The target was an Hpt domain-containing protein from Alphaproteobacteria.

Target sequence: MSMQSAGEPSMGTASPGSSRPIDLVHLSRYTLGNRSLENELLGLFRNQADVYLARLDDAADDREWKNAAHSLKGSARGLGAWALADIAEEAERLAPGDARDDVKSRIRAAIASVNAFIDSFMEA

Starting minibinder sequence: QLTKPERVEALLKQARKDKKEAKSSFVKGQLKTIISALKKIKKGNGNRSEFLDALAAFIDNFKPLVHQ

Backbone model:
Amino acid sequence: MSMQSAGEPSMGTASPGSSRPIDLVHLSRYTLGNRSLENELLGLFRNQADVYLARLDDAADDREWKNAAHSLKGSARGLGAWALADIAEEAERLAPGDARDDVKSRIRAAIASVNAFIDSFMEA
Amino acid sequence: QLTKPERVEALLKQARKDKKEAKSSFVKGQLKTIISALKKIKKGNGNRSEFLDALAAFIDNFKPLVHQ
Repeated sequence: MSMQSAGEPSMGTASPGSSRPIDLVHLSRYTLGNRSLENELLGLFRNQADVYLARLDDAADDREWKNAAHSLKGSARGLGAWALADIAEEAERLAPGDARDDVKSRIRAAIASVNAFIDSFMEA
Repeated sequence: QLTKPERVEALLKQARKDKKEAKSSFVKGQLKTIISALKKIKKGNGNRSEFLDALAAFIDNFKPLVHQ
């Protein structure tokens, strides 16, 4: 009887449905197996996503905030970073206020996860 | 596929213009990578229109930051 593990989930069943930060099936659909092109796209997103955090931080008004969030959502969807895209969509809908600070922290964490995945993928 | 060459050239023109105007070497470098990817699509590597849409989104997302 294991109600709850203190560590990582067990791998004793079929591979757990890990939610990778990027849907590689989606990505390879666009590149037709061109690994050099895949690496360029992943690299572009990795660096462009950090630029969007700066845009969200520096947004001078509601319009700039919504534009930055909308653009991040589009880029994330294009690469198959579905979880990040969902958070960006949530950010796009938020009115000015403290909720925007919380969603920026969540975007930062999601981008860090995407970046770590990209780094590991490109080193393999 | 006639629309693919016209879209690729329009995106290349925009990316090249933005690269020329960009103030930082980092932004220039990112736009150089976008241009490289577009050239690969132009040669027929990865030829789906959804991919051109994704690259267009990358260019549009980067464009407000060109002058920063």

All structures and binding effects described here were computed rather than measured.

## Design 1: position 62

The Phe62 to Leu variant was built from the starting binder, the initial reference, and was predicted to bind far more strongly. Both side chains, on helix 3, rested against target Gln48. With leucine, binder Gln30 shifted from target Asn47 to hydrogen-bond with Gln48, and the backbone of binder Ala57 bonded to target Ser71. The smaller residue may have let both helices settle more favorably. This design became the reference.

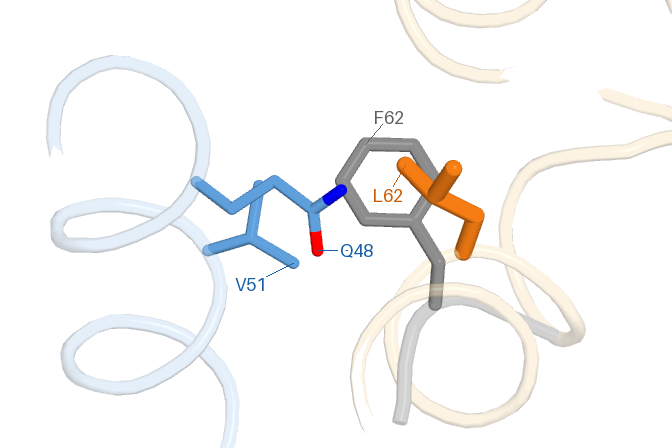
Phe62 to Leu, with the old side chain in gray, the new one in orange, and target Gln48 and Val51 in blue. The close-ups each come from a single predicted structure, whose polar contacts are dashed; only those that persist from model to model count as bonds in the text.

## Design 2: positions 37 and 54

In the model, swapping Ala37 to Gly and Ala54 to Tyr greatly weakened the interface. On helix 2, glycine lost alanine's backbone hydrogen bond to target Glu40. On helix 3, Ala54 had only grazed target Gly74, Ser75 and Gly78, whereas tyrosine pressed against Leu41, Gly78 and Leu79 and bonded to the Leu41 backbone. Binder Leu55 lost its hold on target Leu41, suggesting crowding, although either swap could have been costly.

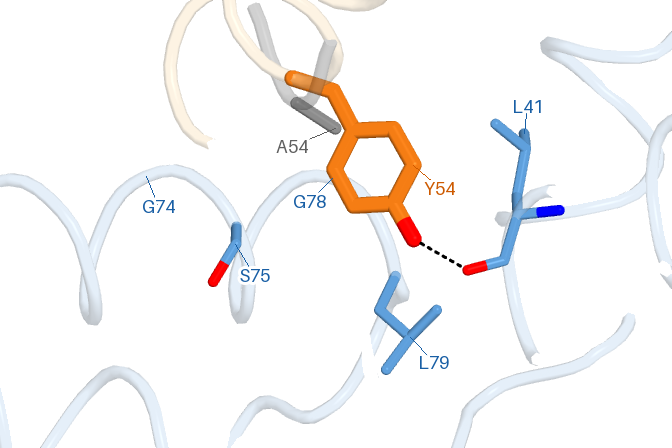
Ala54 to Tyr beside target Leu41, Gly78 and Leu79.

## Design 3: positions 50 and 61

Glu50 to Met with Asn61 to Tyr, both on helix 3, appeared to hurt predicted binding badly. Position 50 exchanged target His26 for Tyr30. Tyr61 still lay against target Val51 and Tyr52 but lacked asparagine's hydrogen bonds to Gln48 and Arg55. The bonds gained by binder Gln30 and Ala57 in design 1 also vanished, so a disrupted polar network is a plausible cause.

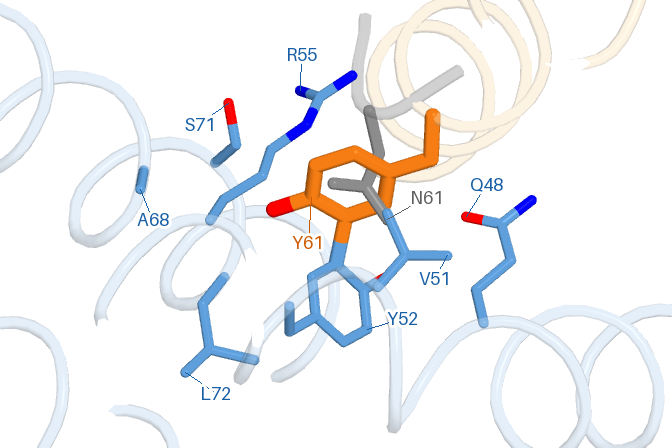
Asn61 to Tyr among target Gln48, Val51, Tyr52 and Arg55.

## Design 4: positions 33 and 34

With Thr33 to His and Ile34 to Gln in place, the reference was expected to remain the better binder. Both helix 2 positions still touched target Leu44. Histidine added a hydrogen bond to target Glu40, but binder Ala37 lost its own. The more polar pair may have covered the hydrophobic leucine less well.

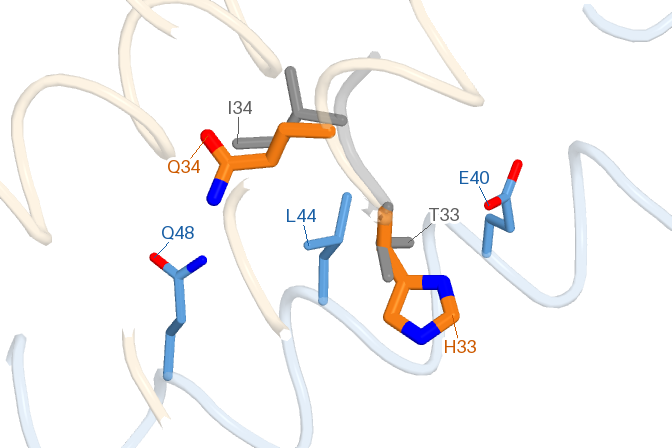
Thr33 to His and Ile34 to Gln near target Glu40 and Leu44.

## Design 5: positions 33 and 47

A variant carrying Thr33 to Lys and Asn47 to Ala was predicted to bind more weakly than the reference. Lysine only skimmed target Glu40 and Leu44, where threonine had sat closely, and binder Ser36 lost its hydrogen bond to Glu40. Loop position 47 made little contact in either form. A positive charge near the glutamate apparently did not replace a close fit, though the swaps were not separated.

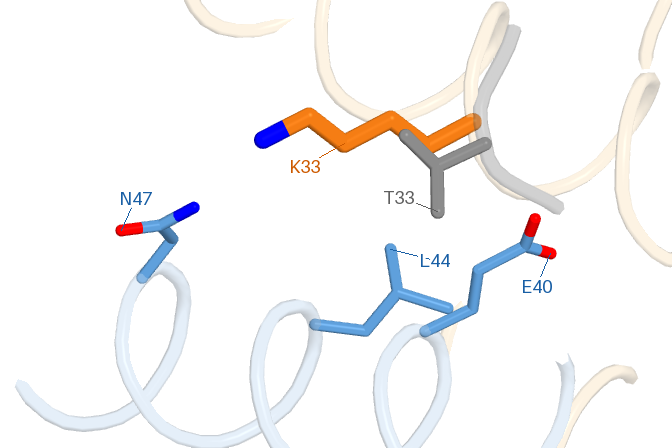
Thr33 to Lys with target Glu40, Leu44 and Asn47.

## Design 6: position 30

The model indicated that Gln30 to Asn left the interface about as strong as before. The shorter amide on helix 2 kept the hydrogen bond to target Gln48, added one to target Asn47 and leaned on Leu44. Either amide seemed adequate, and the reference was retained.

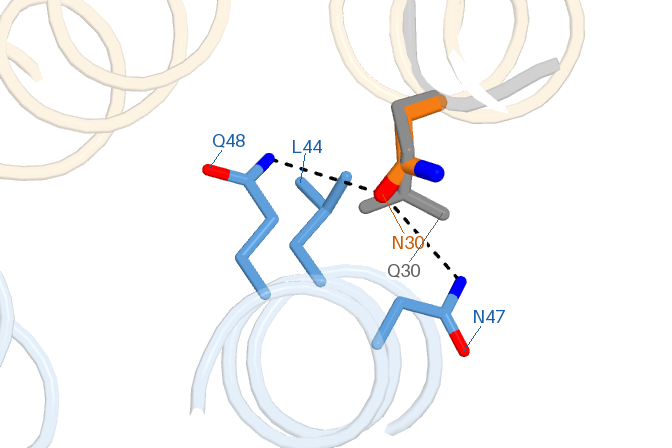
Gln30 to Asn facing target Leu44, Asn47 and Gln48.

## Design 7: positions 26 and 36

Phe26 to His with Ser36 to Asn, both on helix 2, sharply reduced computed binding. Phenylalanine had lain against target Asn47 and serine had hydrogen-bonded to target Glu40, but neither replacement held a lasting contact. Glu40 also lost its bond to the binder's Ala37 backbone and its salt bridge with Lys40. New hydrogen bonds from helix 3 to target Gln48 apparently could not compensate.

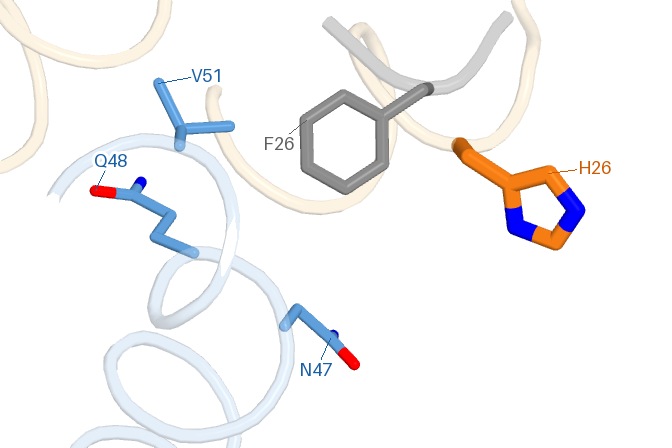
Phe26 to His near target Asn47, Gln48 and Val51.

## Design 8: positions 50 and 51

With Glu50 to Pro and Phe51 to Leu, the design was predicted to outperform the reference. Proline kept the contact with target His26 and added Tyr30. Leucine retained target Tyr30, Thr31 and Leu41 while giving up Leu27, and binder Arg48 shifted its packing from target Tyr30 to Leu32. Proline often suits the start of a helix, as here in helix 3, and offers a nonpolar face to aromatic rings, but neither swap was tested alone. Both were carried into the new reference.

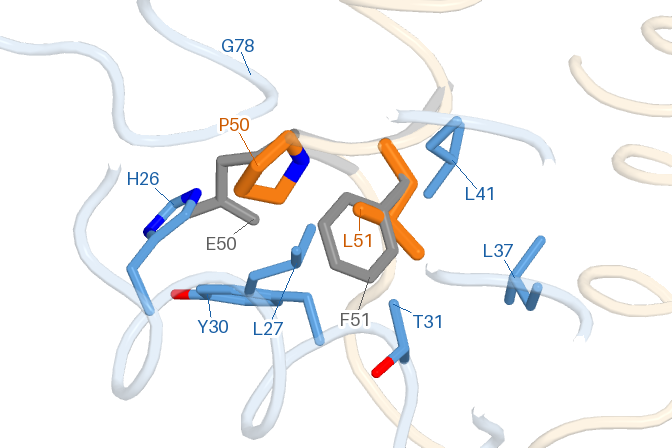
Glu50 to Pro and Phe51 to Leu with target His26, Tyr30, Thr31 and Leu41.

## Design 9: position 54

Built from this new reference, the Ala54 to His variant was by far the weaker predicted binder. Alanine had sat against target Gly78; histidine also reached Leu41, Ser75 and Leu79 and bonded to the Ser75 backbone. Meanwhile, binder Ile41, Arg48 and Pro50 lost contacts with target Leu37, Tyr30 and His26, respectively. Glycine lets a neighboring helix approach closely, and the ring probably wedged the surfaces apart.

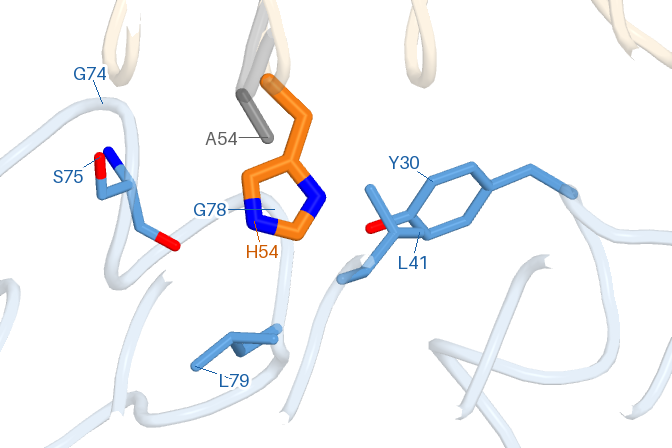
Ala54 to His beside target Leu41, Ser75, Gly78 and Leu79.

## Design 10: position 57

Ala57 to Gly left the modelled strength of the interface essentially intact. On helix 3, alanine had nestled against target Ser71, Gly74 and Ser75, with a backbone bond to Ser71. Glycine made only glancing contact, but the backbones of binder Ala54 and Phe58 bonded to Ser75, perhaps offsetting the loss. The swap was not kept.

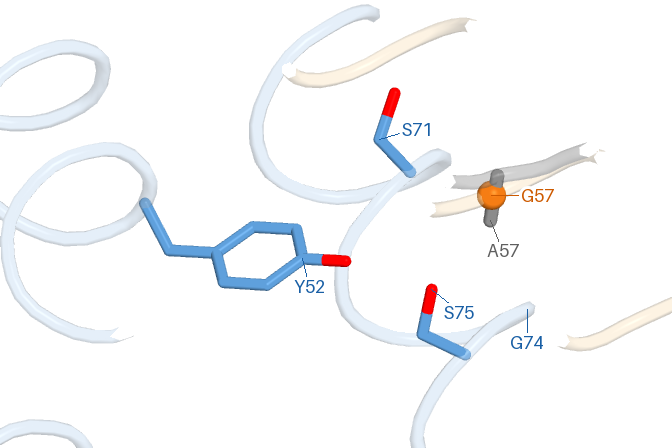
Ala57 to Gly opposite target Ser71, Gly74 and Ser75.

## Design 11: positions 37 and 48

Ala37 to Lys with Arg48 to Tyr seemed to hurt binding in the prediction. Lysine formed a salt bridge with target Glu40 and touched Leu37, but binder Thr33 and Ser36 let go of Glu40, and Lys40 of Leu37. In the loop, tyrosine lost arginine's hydrogen bond to the target Tyr30 backbone. The lysine may have displaced its neighbors, although it was never tried alone.

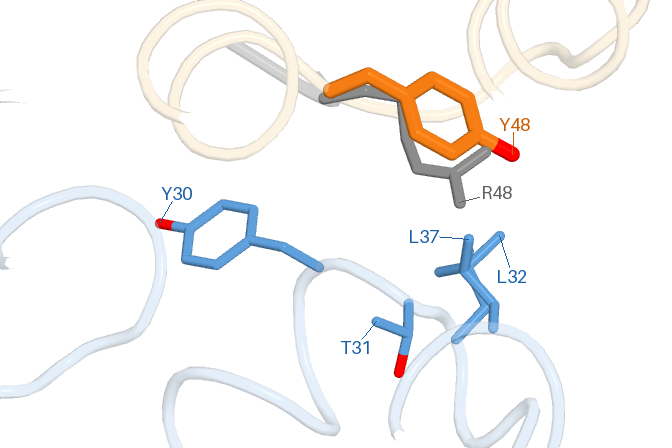
Arg48 to Tyr near target Tyr30 and Leu32.

## Design 12: positions 48 and 57

With Arg48 to Gln and Ala57 to Ser, the design was expected to match the reference as a binder. Glutamine reproduced arginine's bond to the target Tyr30 backbone and its contact with Leu32. Serine stayed against target Ser75 and hydrogen-bonded to Tyr52 and Ser71, perhaps merely repaying the cost of burying a hydroxyl. Neither swap was adopted.

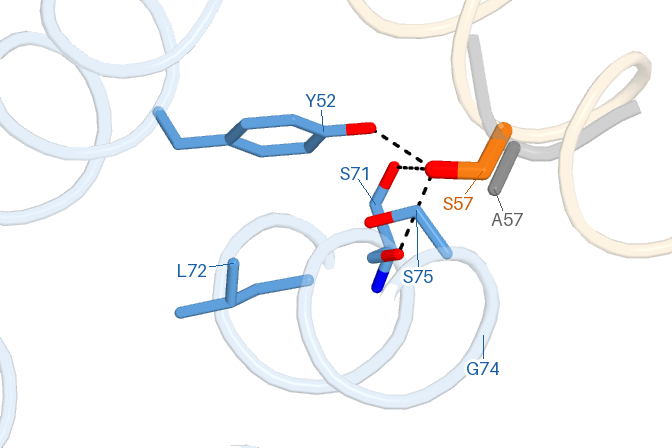
Ala57 to Ser with target Tyr52, Ser71 and Ser75.

## Design 13: positions 45 and 48

The loop variant combining Asn45 to Asp and Arg48 to Tyr was computed to bind about as well as the reference, which stayed in place. Position 45 still only brushed target Leu32. Tyrosine again lost the bond to target Tyr30, while binder Asn47 moved against that residue. This tolerance points toward Lys37 as the likelier liability in design 11.

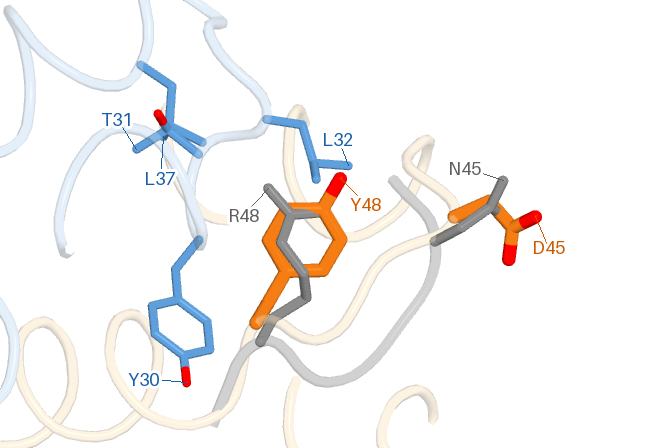
Asn45 to Asp and Arg48 to Tyr near target Tyr30, Leu32 and Leu37.

## Design 14: position 40

According to the model, Lys40 to Arg left binding about the same. On helix 2, arginine preserved both the salt bridge with target Glu40 and the contact with Leu37. Both residues offer a nonpolar stem with a positive tip, which probably made them interchangeable. The reference kept lysine.

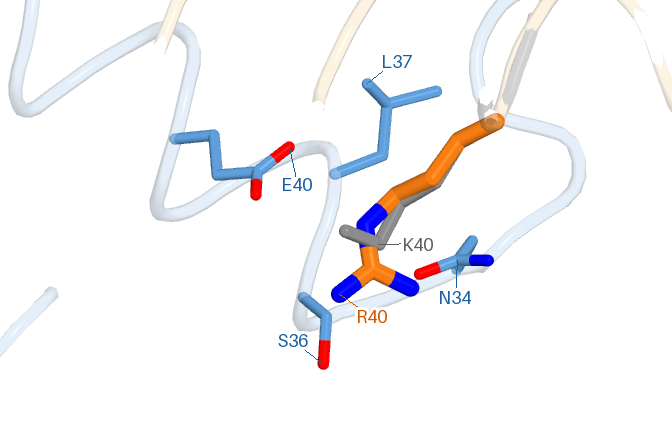
Lys40 to Arg beside target Leu37 and Glu40.

## Design 15: positions 33 and 61

Thr33 to Tyr with Asn61 to Trp appeared to cut predicted binding severely. Tyrosine kept target Leu44 but lost Glu40. Tryptophan spread across target Tyr52, Arg55, Ser71 and Leu72 and bonded to Arg55 through its own backbone, but the bond to Gln48 disappeared and binder Ala57 parted from Ser71. As in design 3, an aromatic residue at 61 accompanied lost hydrogen bonds, though a second swap again clouded the cause.

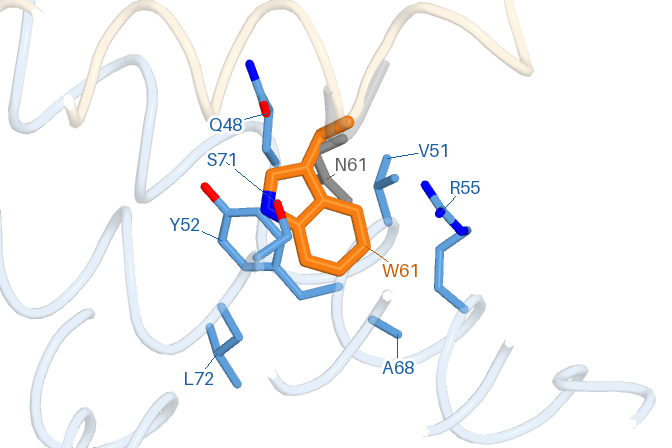
Asn61 to Trp among target Gln48, Tyr52, Arg55 and Ser71.

## Design 16: positions 36 and 47

Introducing Ser36 to Arg and Asn47 to Asp was expected to give a binder on a par with the reference. Arginine replaced serine's hydrogen bond to target Glu40 with a salt bridge, while binder Ala37 lost its backbone bond there, possibly an even trade. Loop position 47 remained at the fringe of target Tyr30. Neither swap was retained.

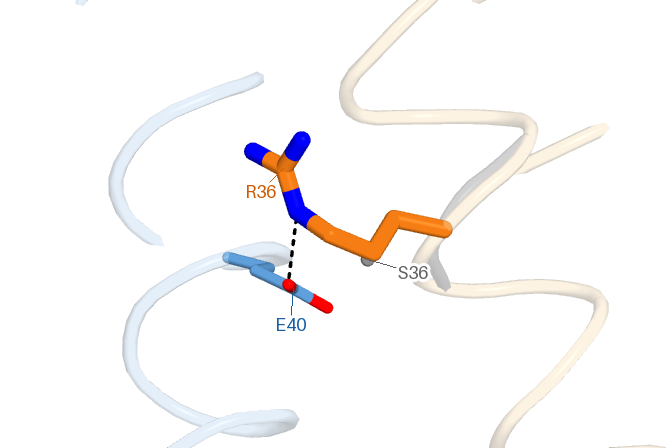
Ser36 to Arg with target Glu40.

## Design 17: positions 45 and 57

The variant with Asn45 to Ser and Ala57 to Gly was predicted to be neither stronger nor weaker than the reference, and was set aside. Serine, like asparagine, hardly reached target Leu32. Glycine again loosened the contact with target Ser71 while the backbones of binder Ala54 and Phe58 bonded to target Ser75, echoing the apparent compensation in design 10.

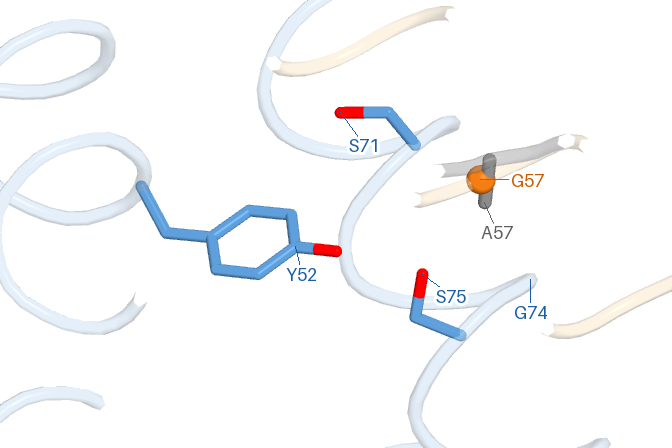
Ala57 to Gly near target Tyr52, Ser71 and Ser75.

## Design 18: positions 36 and 54

In the model, Ser36 to Lys with Ala54 to Trp greatly weakened the interface. Lysine lost serine's hydrogen bond to target Glu40. Tryptophan extended beyond target Gly78 to Leu27 and Leu41, while binder Ile41, Pro50 and Leu51 separated from target Leu37, His26 and Thr31, respectively. The resemblance to design 9 suggests crowding at 54, though lysine may have contributed.

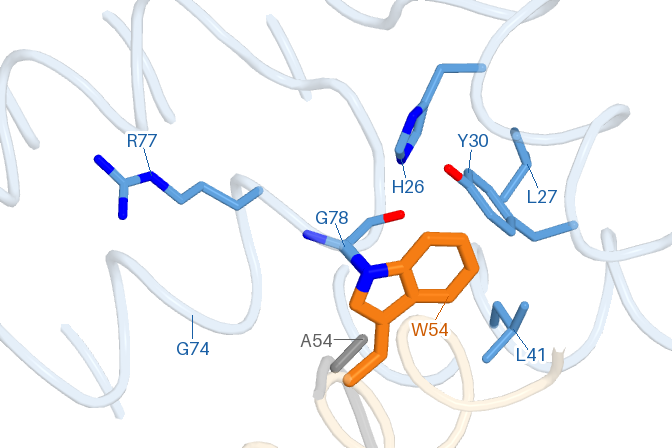
Ala54 to Trp beside target Leu27, Leu41 and Gly78.

## Synthesis

Design 8 ranked best overall. Carrying Glu50 to Pro, Phe51 to Leu and Phe62 to Leu, it was predicted to bind far better than the starting binder, and its interface was modelled with confidence.

Final sequence: QLTKPERVEALLKQARKDKKEAKSSFVKGQLKTIISALKKIKKGNGNRSPLLDALAAFIDNLKPLVHQ

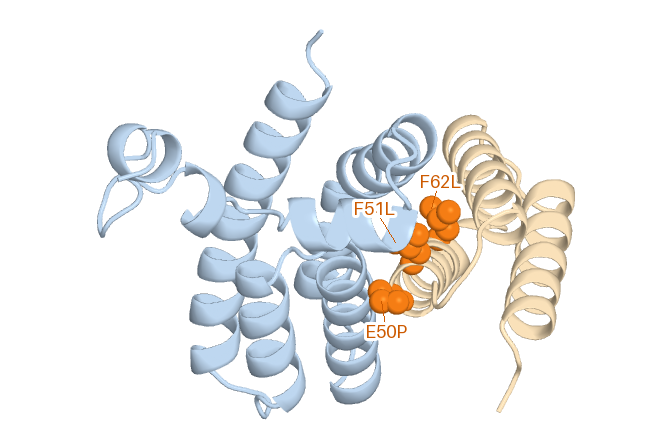
The final complex, with the target in pale blue, the binder in pale orange and the side chains that differ from the start as orange spheres.

On binder helix 3, the predictions favored leucine over phenylalanine at 62, against target Gln48, and the Pro50 and Leu51 pair around target Tyr30. They also favored a compact hydrogen-bonding residue, Asn61, between target Gln48 and Arg55. Position 54, facing target Gly78, did best with alanine, while 57 accepted alanine, glycine or serine. Binder Leu55, Phe58 and Leu65 supplied hydrophobic contacts but were never varied.

On helix 2, the favored arrangement placed Phe26 against target Asn47 and Val51, an amide at 30 beside target Gln48, and Thr33 and Ile34 over target Leu44. Target Glu40 was engaged by serine or arginine at 36, the Ala37 backbone, and a long positive side chain at 40. Binder loop positions 45, 47 and 48 were comparatively tolerant.

The predictions argued most clearly against bulk at 54. On the weaker evidence of paired swaps, they also disfavored aromatics at 61, larger residues at 33, and glycine or lysine at 37. Overall, they favored side chains that fitted closely without displacing their neighbors' contacts.